Researcher: The binder covers a surface with two parts: strands and loops where arginines surround a small hydrophobic patch, and a C-terminal helix with exposed aromatic rings. The target is an FHA domain-containing protein from Chloroflexota, possibly one domain of it, and the design is a 69-residue helical minibinder.

Target: MAKALVLRAITGTHAGKRHTLTGRVSTVGSAASNDVVLHDRLVNPRHIEIRQVLERWFVVPMGQGSQGLALNGLPINGQSRLNPGDTLTLGSITYGIDFEEVQEQALGAPAANGVSVPRLGEYFIRRGILSREQVLAVAERQSRLQRDGSRLQFGQVAYEMGVITRSQLDMALSDQRSDFNDRFY

Starting binder: SLDYLSLEEALDVYKEFEDFVEDEEIDSYNEIREKFLEFLKNYKDKRIAKIMKRLSENPDFFEFLEDLQ

The two are predicted to dock like this:
């Protein structure tokens, strides 16, 4: 089941502000290049990463020391798992950690970080084969199938929904193999 | 010269690893790789284990495989 991690500000003048994270890696820091940009003197330009893997979420500090970084009120300088109900202090603001299921919405955009799509979905968008809306529909269908015990991959779900042809699927898988080889060989 | 695993082979091994850690408590991101190395120590095919160990040295390896699903 696909989930999003929500940072909900619980202290400061920004109480109630939310950052919704859906990617495998989300960067947080004061530099404009981060996925979540925090304008806070106690936040480093590249402060932390929040990583999702194996249906688990982790905070990964990106610098030395523990300034402006605490988990459940205790300063941390190492990696930690994030669980529902935890609090994470970033700079001068403490955030509650909530998890939300990725749900069907009327083509709504995510908050600060674009909609997280599978890499194959990005391929189809780039090639003009699928719209962003179609990719989101496929991802939502895949998520529902996973809840029902199916482990179909994104491309197979898209093919079974009839939004791509067999030839388009095969070409995308070939490009995926090439990307893997380029990245790791 | 280079030992090689296809993407499909890597994904198959990764699915077996997912089963291996399904009920494990993992408290840090770095522990993921430690558990992976533990899994590979007893993996059925030693050539595959060696290659997967090498591939996992790239910090983006697990996220890459996760993104393909």
């Amino acid at each position: 089941m696909a989930k999003a991690l929500v940072l909900r500000a619980i202290t400061g003048t920004h109480a109630g502000k939310r950052h919704t994270l859906t990617g495998r890696v989300s960067t947080v820091g004061s530099a404009a290049s981060n996925d979540v940009v925090l304008h806070d003197r106690l936040v480093n330009p590249r402060h932390i990463e929040i990583r999702q893997v194996l249906e688990r979420w982790f905070v990964v500090p990106m610098g030395q020391g523990s300034q402006g970084l605490a988990l459940n009120g205790l300063p941390i300088n190492g990696q930690s798992r994030l669980n529902p109900g935890d609090t994470l202090t970033l700079g001068s603001i403490t955030y509650g950690i909530d998890f939300e299921e990725v749900q069907e919405q009327a083509l709504g955009a995510p908050a600060a970080n674009g909609v997280s799509v599978p890499r194959l979905g990005e391929y189809f968008i780039r090639r003009g084969i699928l719209s962003r809306e179609q990719v989101l529909a496929v991802a939502e269908r895949q998520s529902r199938l996973q809840r029902d015990g199916s482990r179909l991959q994104f491309g197979q779900v898209a093919y079974e929904m009839g939004v791509i042809t067999r030839s388009q699927l095969d070409m995308a898988l070939s490009d995926q193999r090439s990307d893997f080889n380029d990245r790791f060989y | 010269s280079l030992d090689y695993l296809s993407l499909e082979e890597a994904l198959d091994v990764y699915k077996e690893f997912e089963d291996f850690v399904e009920d494990e408590e993992i408290d840090s991101y770095n522990e993921i790789r430690e558990k992976f190395l533990e899994f590979l120590k007893n993996y059925k095919d030693k050539r595959i284990a060696k290659i997967m160990k090498r591939l996992s040295e790239n910090p983006d390896f697990f996220e890459f495989l996760e993104d393909l699903q």

Modeller: All the structures and binding effects here are computed, and none of these binders has been made or measured.

Researcher: What does Y4A do, in the binder's opening loop?

Modeller: Predicted affinity is lower. Y4 hydrogen-bonds to target N181 and rests against both it and Y185. Alanine keeps only the Y185 contact, so the lost reach probably explains the drop.

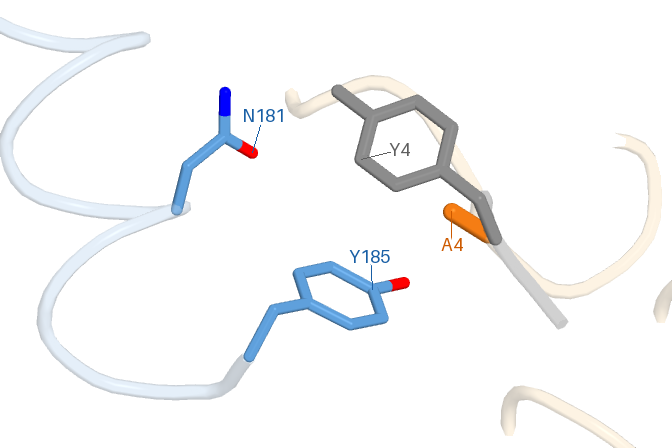
Y4A beside target N181 and Y185, with the old side chain gray, the new one orange and target residues blue. Only one of the repeated predictions is pictured each time, with dashes for its possible hydrogen bonds; a bond that most other predictions lack is treated as absent in the text.

Researcher: And N30R in helix 2, with E63K in helix 4?

Modeller: This mutant is expected to be a weaker binder. Position 30 keeps only its backbone hydrogen bond to target Q79. K63 loses glutamate's packing against target R24 and V25 and its salt bridge to R51. Adding positive charge near arginines may hurt, but the two swaps cannot be separated.

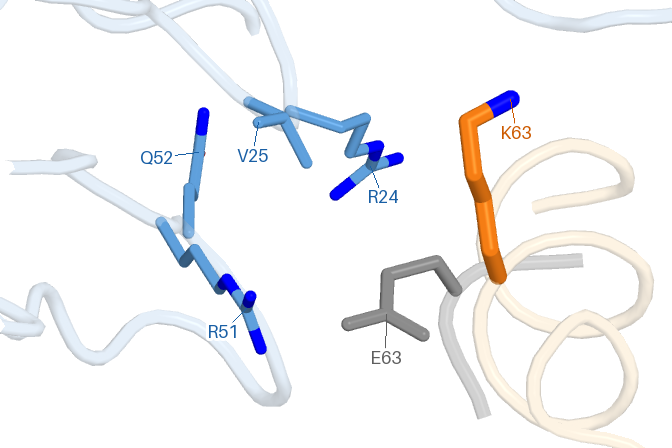
E63K with target R24, V25, R51 and Q52.

Researcher: What about E63Q together with the loop swap I26E?

Modeller: Predicted affinity is far lower. I26 lies against target R56 and F58, whereas neither E26 nor Q63 holds a lasting contact. Binder V21 also loses its backbone bond to target R56. A carboxylate plausibly suits that greasy spot poorly, though either swap could contribute.

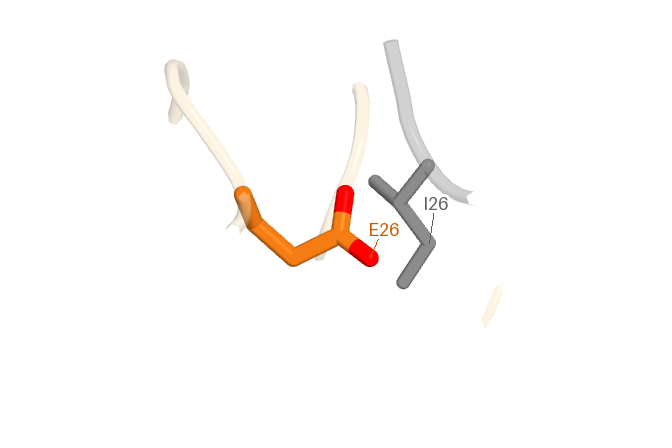
I26E, with the old binder laid onto the new pose.

Researcher: How does L68E fare, in helix 4?

Modeller: Predicted affinity is about the same. Glutamate keeps leucine's contact with target Q176, adding hydrogen bonds to it and a salt bridge to R119. It also approaches the target's negative D179, which may offset those gains. The starting design remains the current lead.

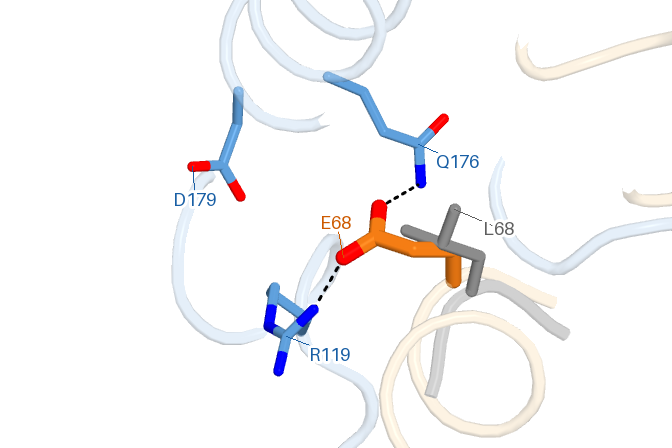
L68E among target R119, Q176 and D179.

Researcher: Take E22D in helix 1 with D67M in helix 4.

Modeller: The pair gives lower predicted affinity. Either acid at position 22 only grazes target R56. D67 forms salt bridges with target R24 and R119, while methionine merely leans on R119. Losing those bridges is the likelier cause, though it isn't isolated.

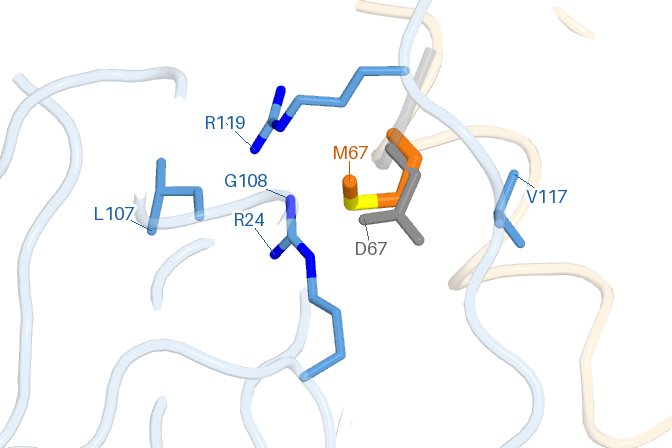
D67M with target R24, L107, G108, V117 and R119.

Researcher: And P59A, in the loop before helix 4?

Modeller: Expected binding is essentially unchanged. Both proline and alanine scarcely reach target R51, and binder E66 loses its packing against target R24 at no apparent cost. The swap is not kept.

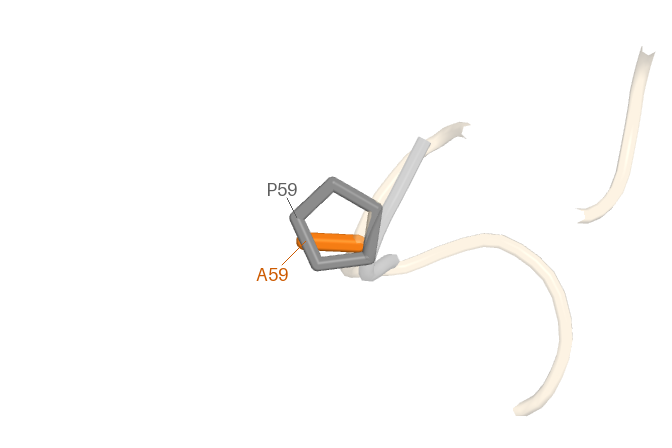
A close view of P59A on the binder.

Researcher: What happens with S28F, just before helix 2?

Modeller: It is expected to be a much weaker binder. Serine sits against target Q79, and a bulky ring may not fit there. That remains a guess, because the mutant cannot be placed reliably on the target.

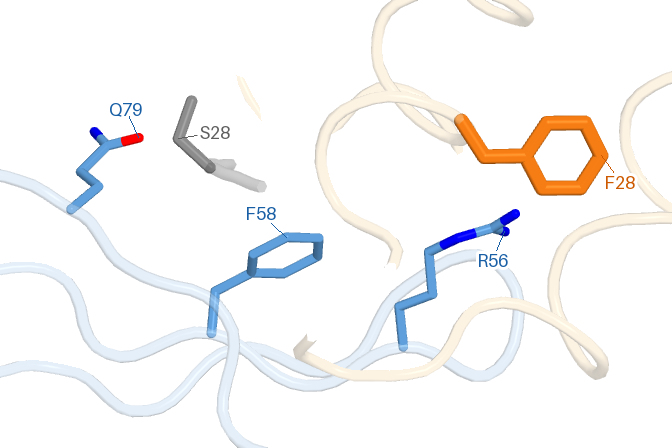
S28F laid onto the earlier design's pose, with target R56, F58 and Q79.

Researcher: How about L65V in helix 4?

Modeller: Predicted affinity hardly moves. Leucine only brushes target F180, so valine gives up little by losing touch. Elsewhere, hydrogen bonds form to the target backbone at R183 and F184, and one to R51 disappears. The current lead stays.

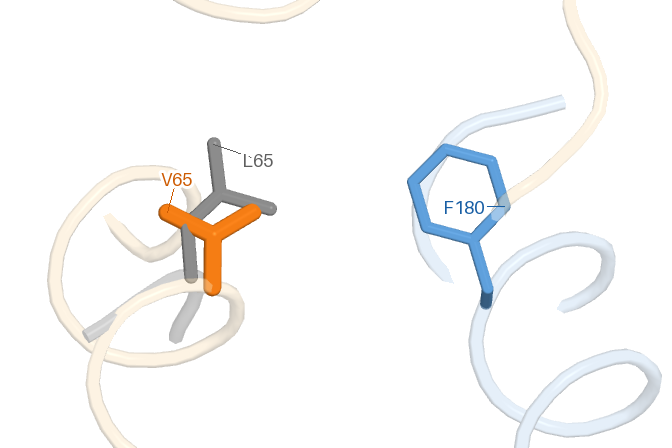
L65V with target F180.

Researcher: And E8L in helix 1?

Modeller: Predicted affinity is lower. E8 lies along target R177 and pairs with its charge, while leucine makes no stable contact. The missing interaction probably accounts for the difference.

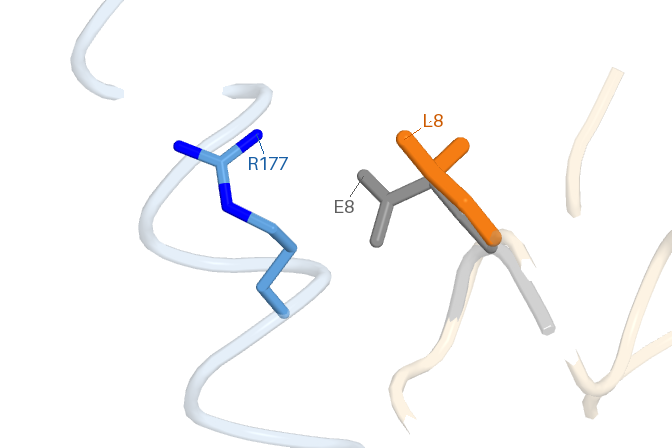
E8L with target R177.

Researcher: What does the loop swap D27N do?

Modeller: It leaves predicted affinity about level and is not adopted. Position 27 hydrogen-bonds to target R81 backbone to backbone, which either residue can do. A new salt bridge from binder D19 to target R151 brings no evident benefit.

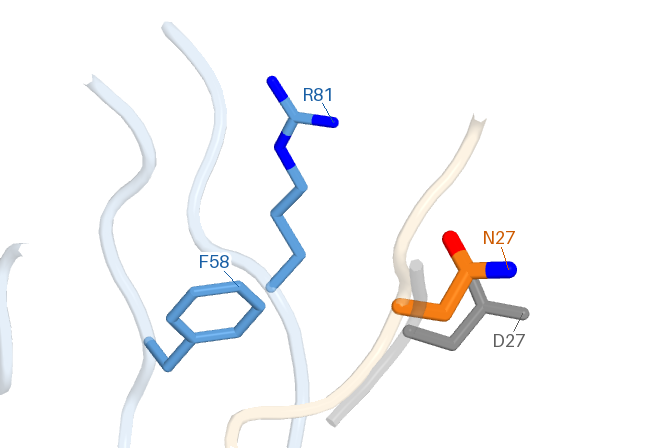
D27N with target F58 and R81.

Researcher: What about E66D in helix 4?

Modeller: Predicted affinity is higher, and this becomes the current lead. Aspartate stops packing against target R24 but keeps the salt bridge and backbone bond to it, plus the V53 contact. It adds a hydrogen bond to the target's L54 backbone, suggesting that the shorter acid fits better. Binder D19 and N58 also gain links to target R151 and R183, respectively.

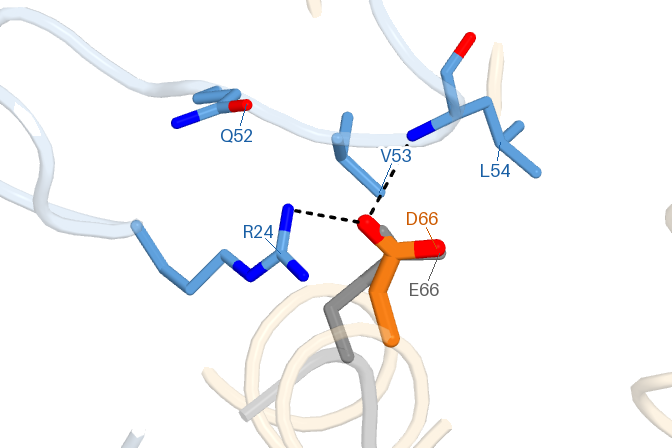
E66D with target R24, Q52, V53 and L54.

Researcher: On that background, how do E8D and E63I fare together?

Modeller: The mutant is expected to be a stronger binder, and both swaps carry forward. D8 loses contact with target R177. I63 still touches target R24 and V25, and trades the R51 salt bridge for packing, plausibly against arginine's hydrocarbon stem. The binder also shifts: Y4 leaves target N181 and Y185, while binder D3, L5 and L7 meet target R144, E140 and R132. Neither swap can take sole credit.

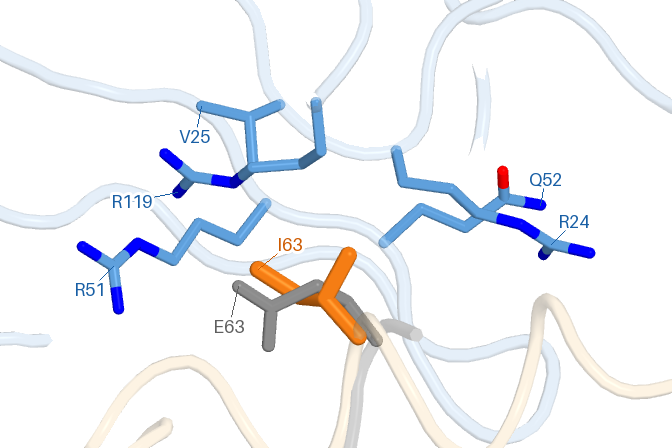
E63I with target R24, V25, R51, Q52 and R119, the old binder laid onto the new pose.

Researcher: And A10K in helix 1 with I51V in helix 3?

Modeller: Predicted affinity is similar, so neither is kept. A10 and I51 only skim target L136 and E140. K10 bonds to the target's F184 backbone, and V51 has no regular partner. The pose moves, exchanging contacts with target R132, E140 and R144 for packing against F180 and F184, perhaps an even trade.

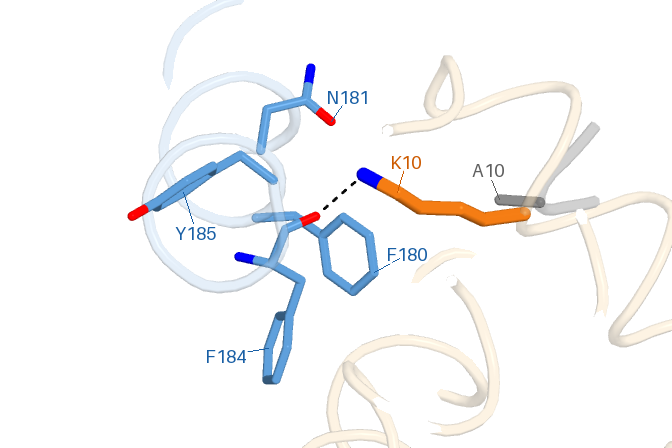
A10K with target F180, N181, F184 and Y185, the old binder laid onto the new pose.

Researcher: What comes of D27R with D66N?

Modeller: There is no clear change in predicted affinity. R27 retains the backbone bond to target R81. N66 loses target R24 but keeps V53 and the L54 backbone bond, while a shifted pose returns binder Y4 to target N181 and Y185. Gains and losses may cancel, and the current lead stands.

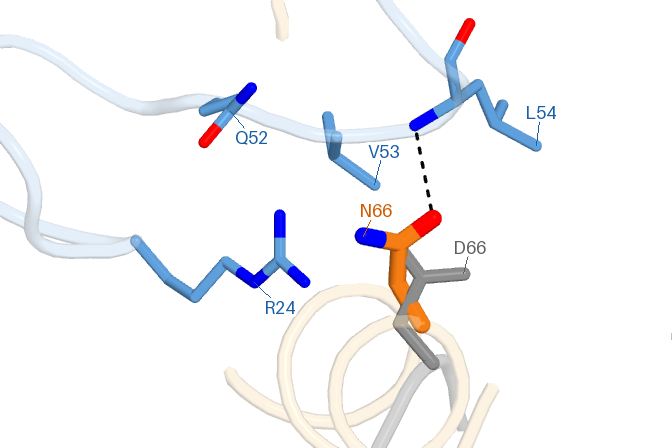
D66N with target R24, Q52, V53 and L54, the old binder laid onto the new pose.

Researcher: How about Y14F in helix 1?

Modeller: Predicted affinity is much lower. Both rings lie against target L54, and the missing hydroxyl has no identified target partner. The binder shifts away from target R132, E140 and R144, but other mutants tolerate that, so the contacts don't explain this drop.

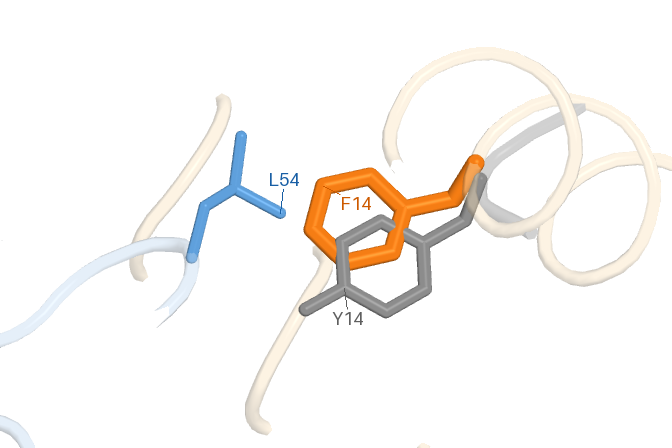
Y14F with target L54, the old binder laid onto the new pose.

Researcher: And D27E?

Modeller: This is expected to be a stronger binder, and it becomes the current lead. The backbone bond to target R81 persists. The pose shifts, releasing target R132, E140 and R144 and restoring binder Y4 against target N181 and Y185. The D27R and D66N pair makes that same exchange without a gain, so the cause is unclear.

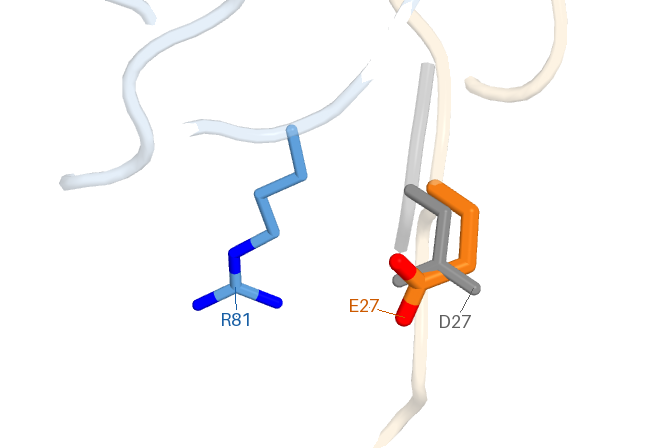
D27E with target R81, the old binder laid onto the new pose.

Researcher: What does L5T do in the opening loop?

Modeller: Predicted affinity stays roughly where it is, and the swap is left out. Threonine keeps the backbone bond to target Y185 and adds one through its side chain. Binder L68 gains contact with target Q176, but binder D19 loses target R151, possibly balancing things.

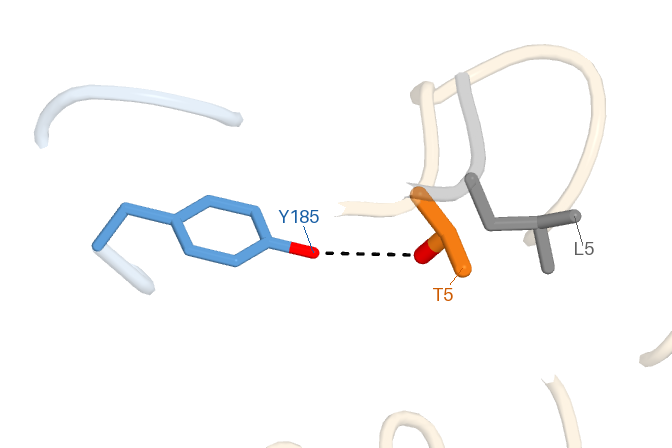
L5T with target Y185.

Researcher: And Y14R?

Modeller: A weaker binder is expected. Arginine gives up tyrosine's packing against target L54, and binder L7 loses target Q176 and R177. A new salt bridge from binder D60 to target R51 apparently cannot compensate. Since phenylalanine keeps the L54 contact and fares worse still, packing alone cannot explain the preference for tyrosine.

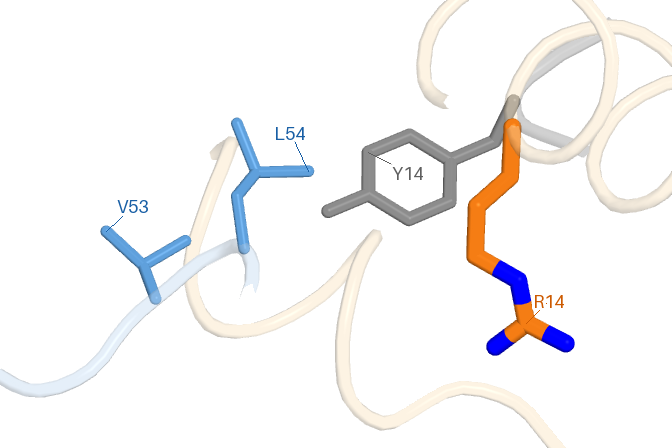
Y14R with target V53 and L54.

Researcher: Which design comes out best overall?

Modeller: The one carrying E8D, D27E, E63I and E66D. Its predicted affinity is far higher than the starting design's, and its interface is modelled with confidence.

Final binder: SLDYLSLDEALDVYKEFEDFVEDEEIESYNEIREKFLEFLKNYKDKRIAKIMKRLSENPDFFIFLDDLQ

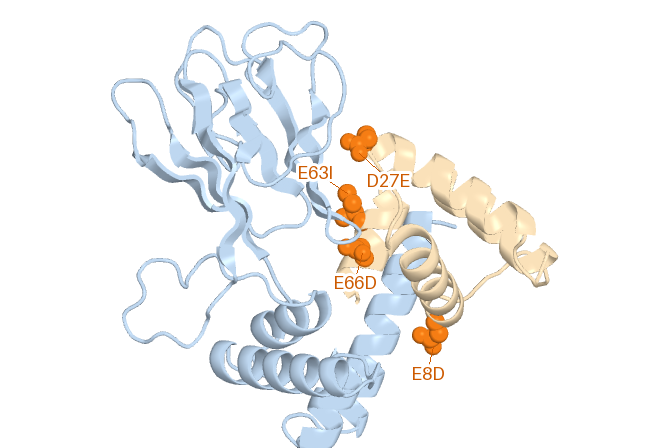
The whole final complex, with the target pale blue, the binder pale orange and side chains that differ from the start as orange spheres.

Researcher: So what does this target want from a binder?

Modeller: The predictions favor hydrophobic cover on two patches. Binder Y14, F17, V21, I26, Y29 and I32 gather around target V53, L54 and F58. Binder L7, A10, L55, F61 and F64 cover target F180, F184 and Y185, with binder Y4 hydrogen-bonding to target N181. Many of these positions are never varied, so their roles rest on modelled contacts alone.

Around those patches, the predictions favor well-placed acids. Binder D66 reaches target R24 and the L54 backbone, D67 bridges target R24 and R119, and D8 pairs with target R177 in the final complex. Position 63 can instead meet arginines with a hydrophobic isoleucine. The binder's loop before helix 2 bonds through its backbone to target R56 and R81, and does best with glutamate at 27 and a small serine at 28.

They disfavor alanine at binder position 4, leucine at 8, phenylalanine or arginine at 14, and a bulky ring at 28. Less certainly, because the evidence comes from paired swaps, they argue against an acid at 26, positive charges at 30 and 63, and removing the acid at 67.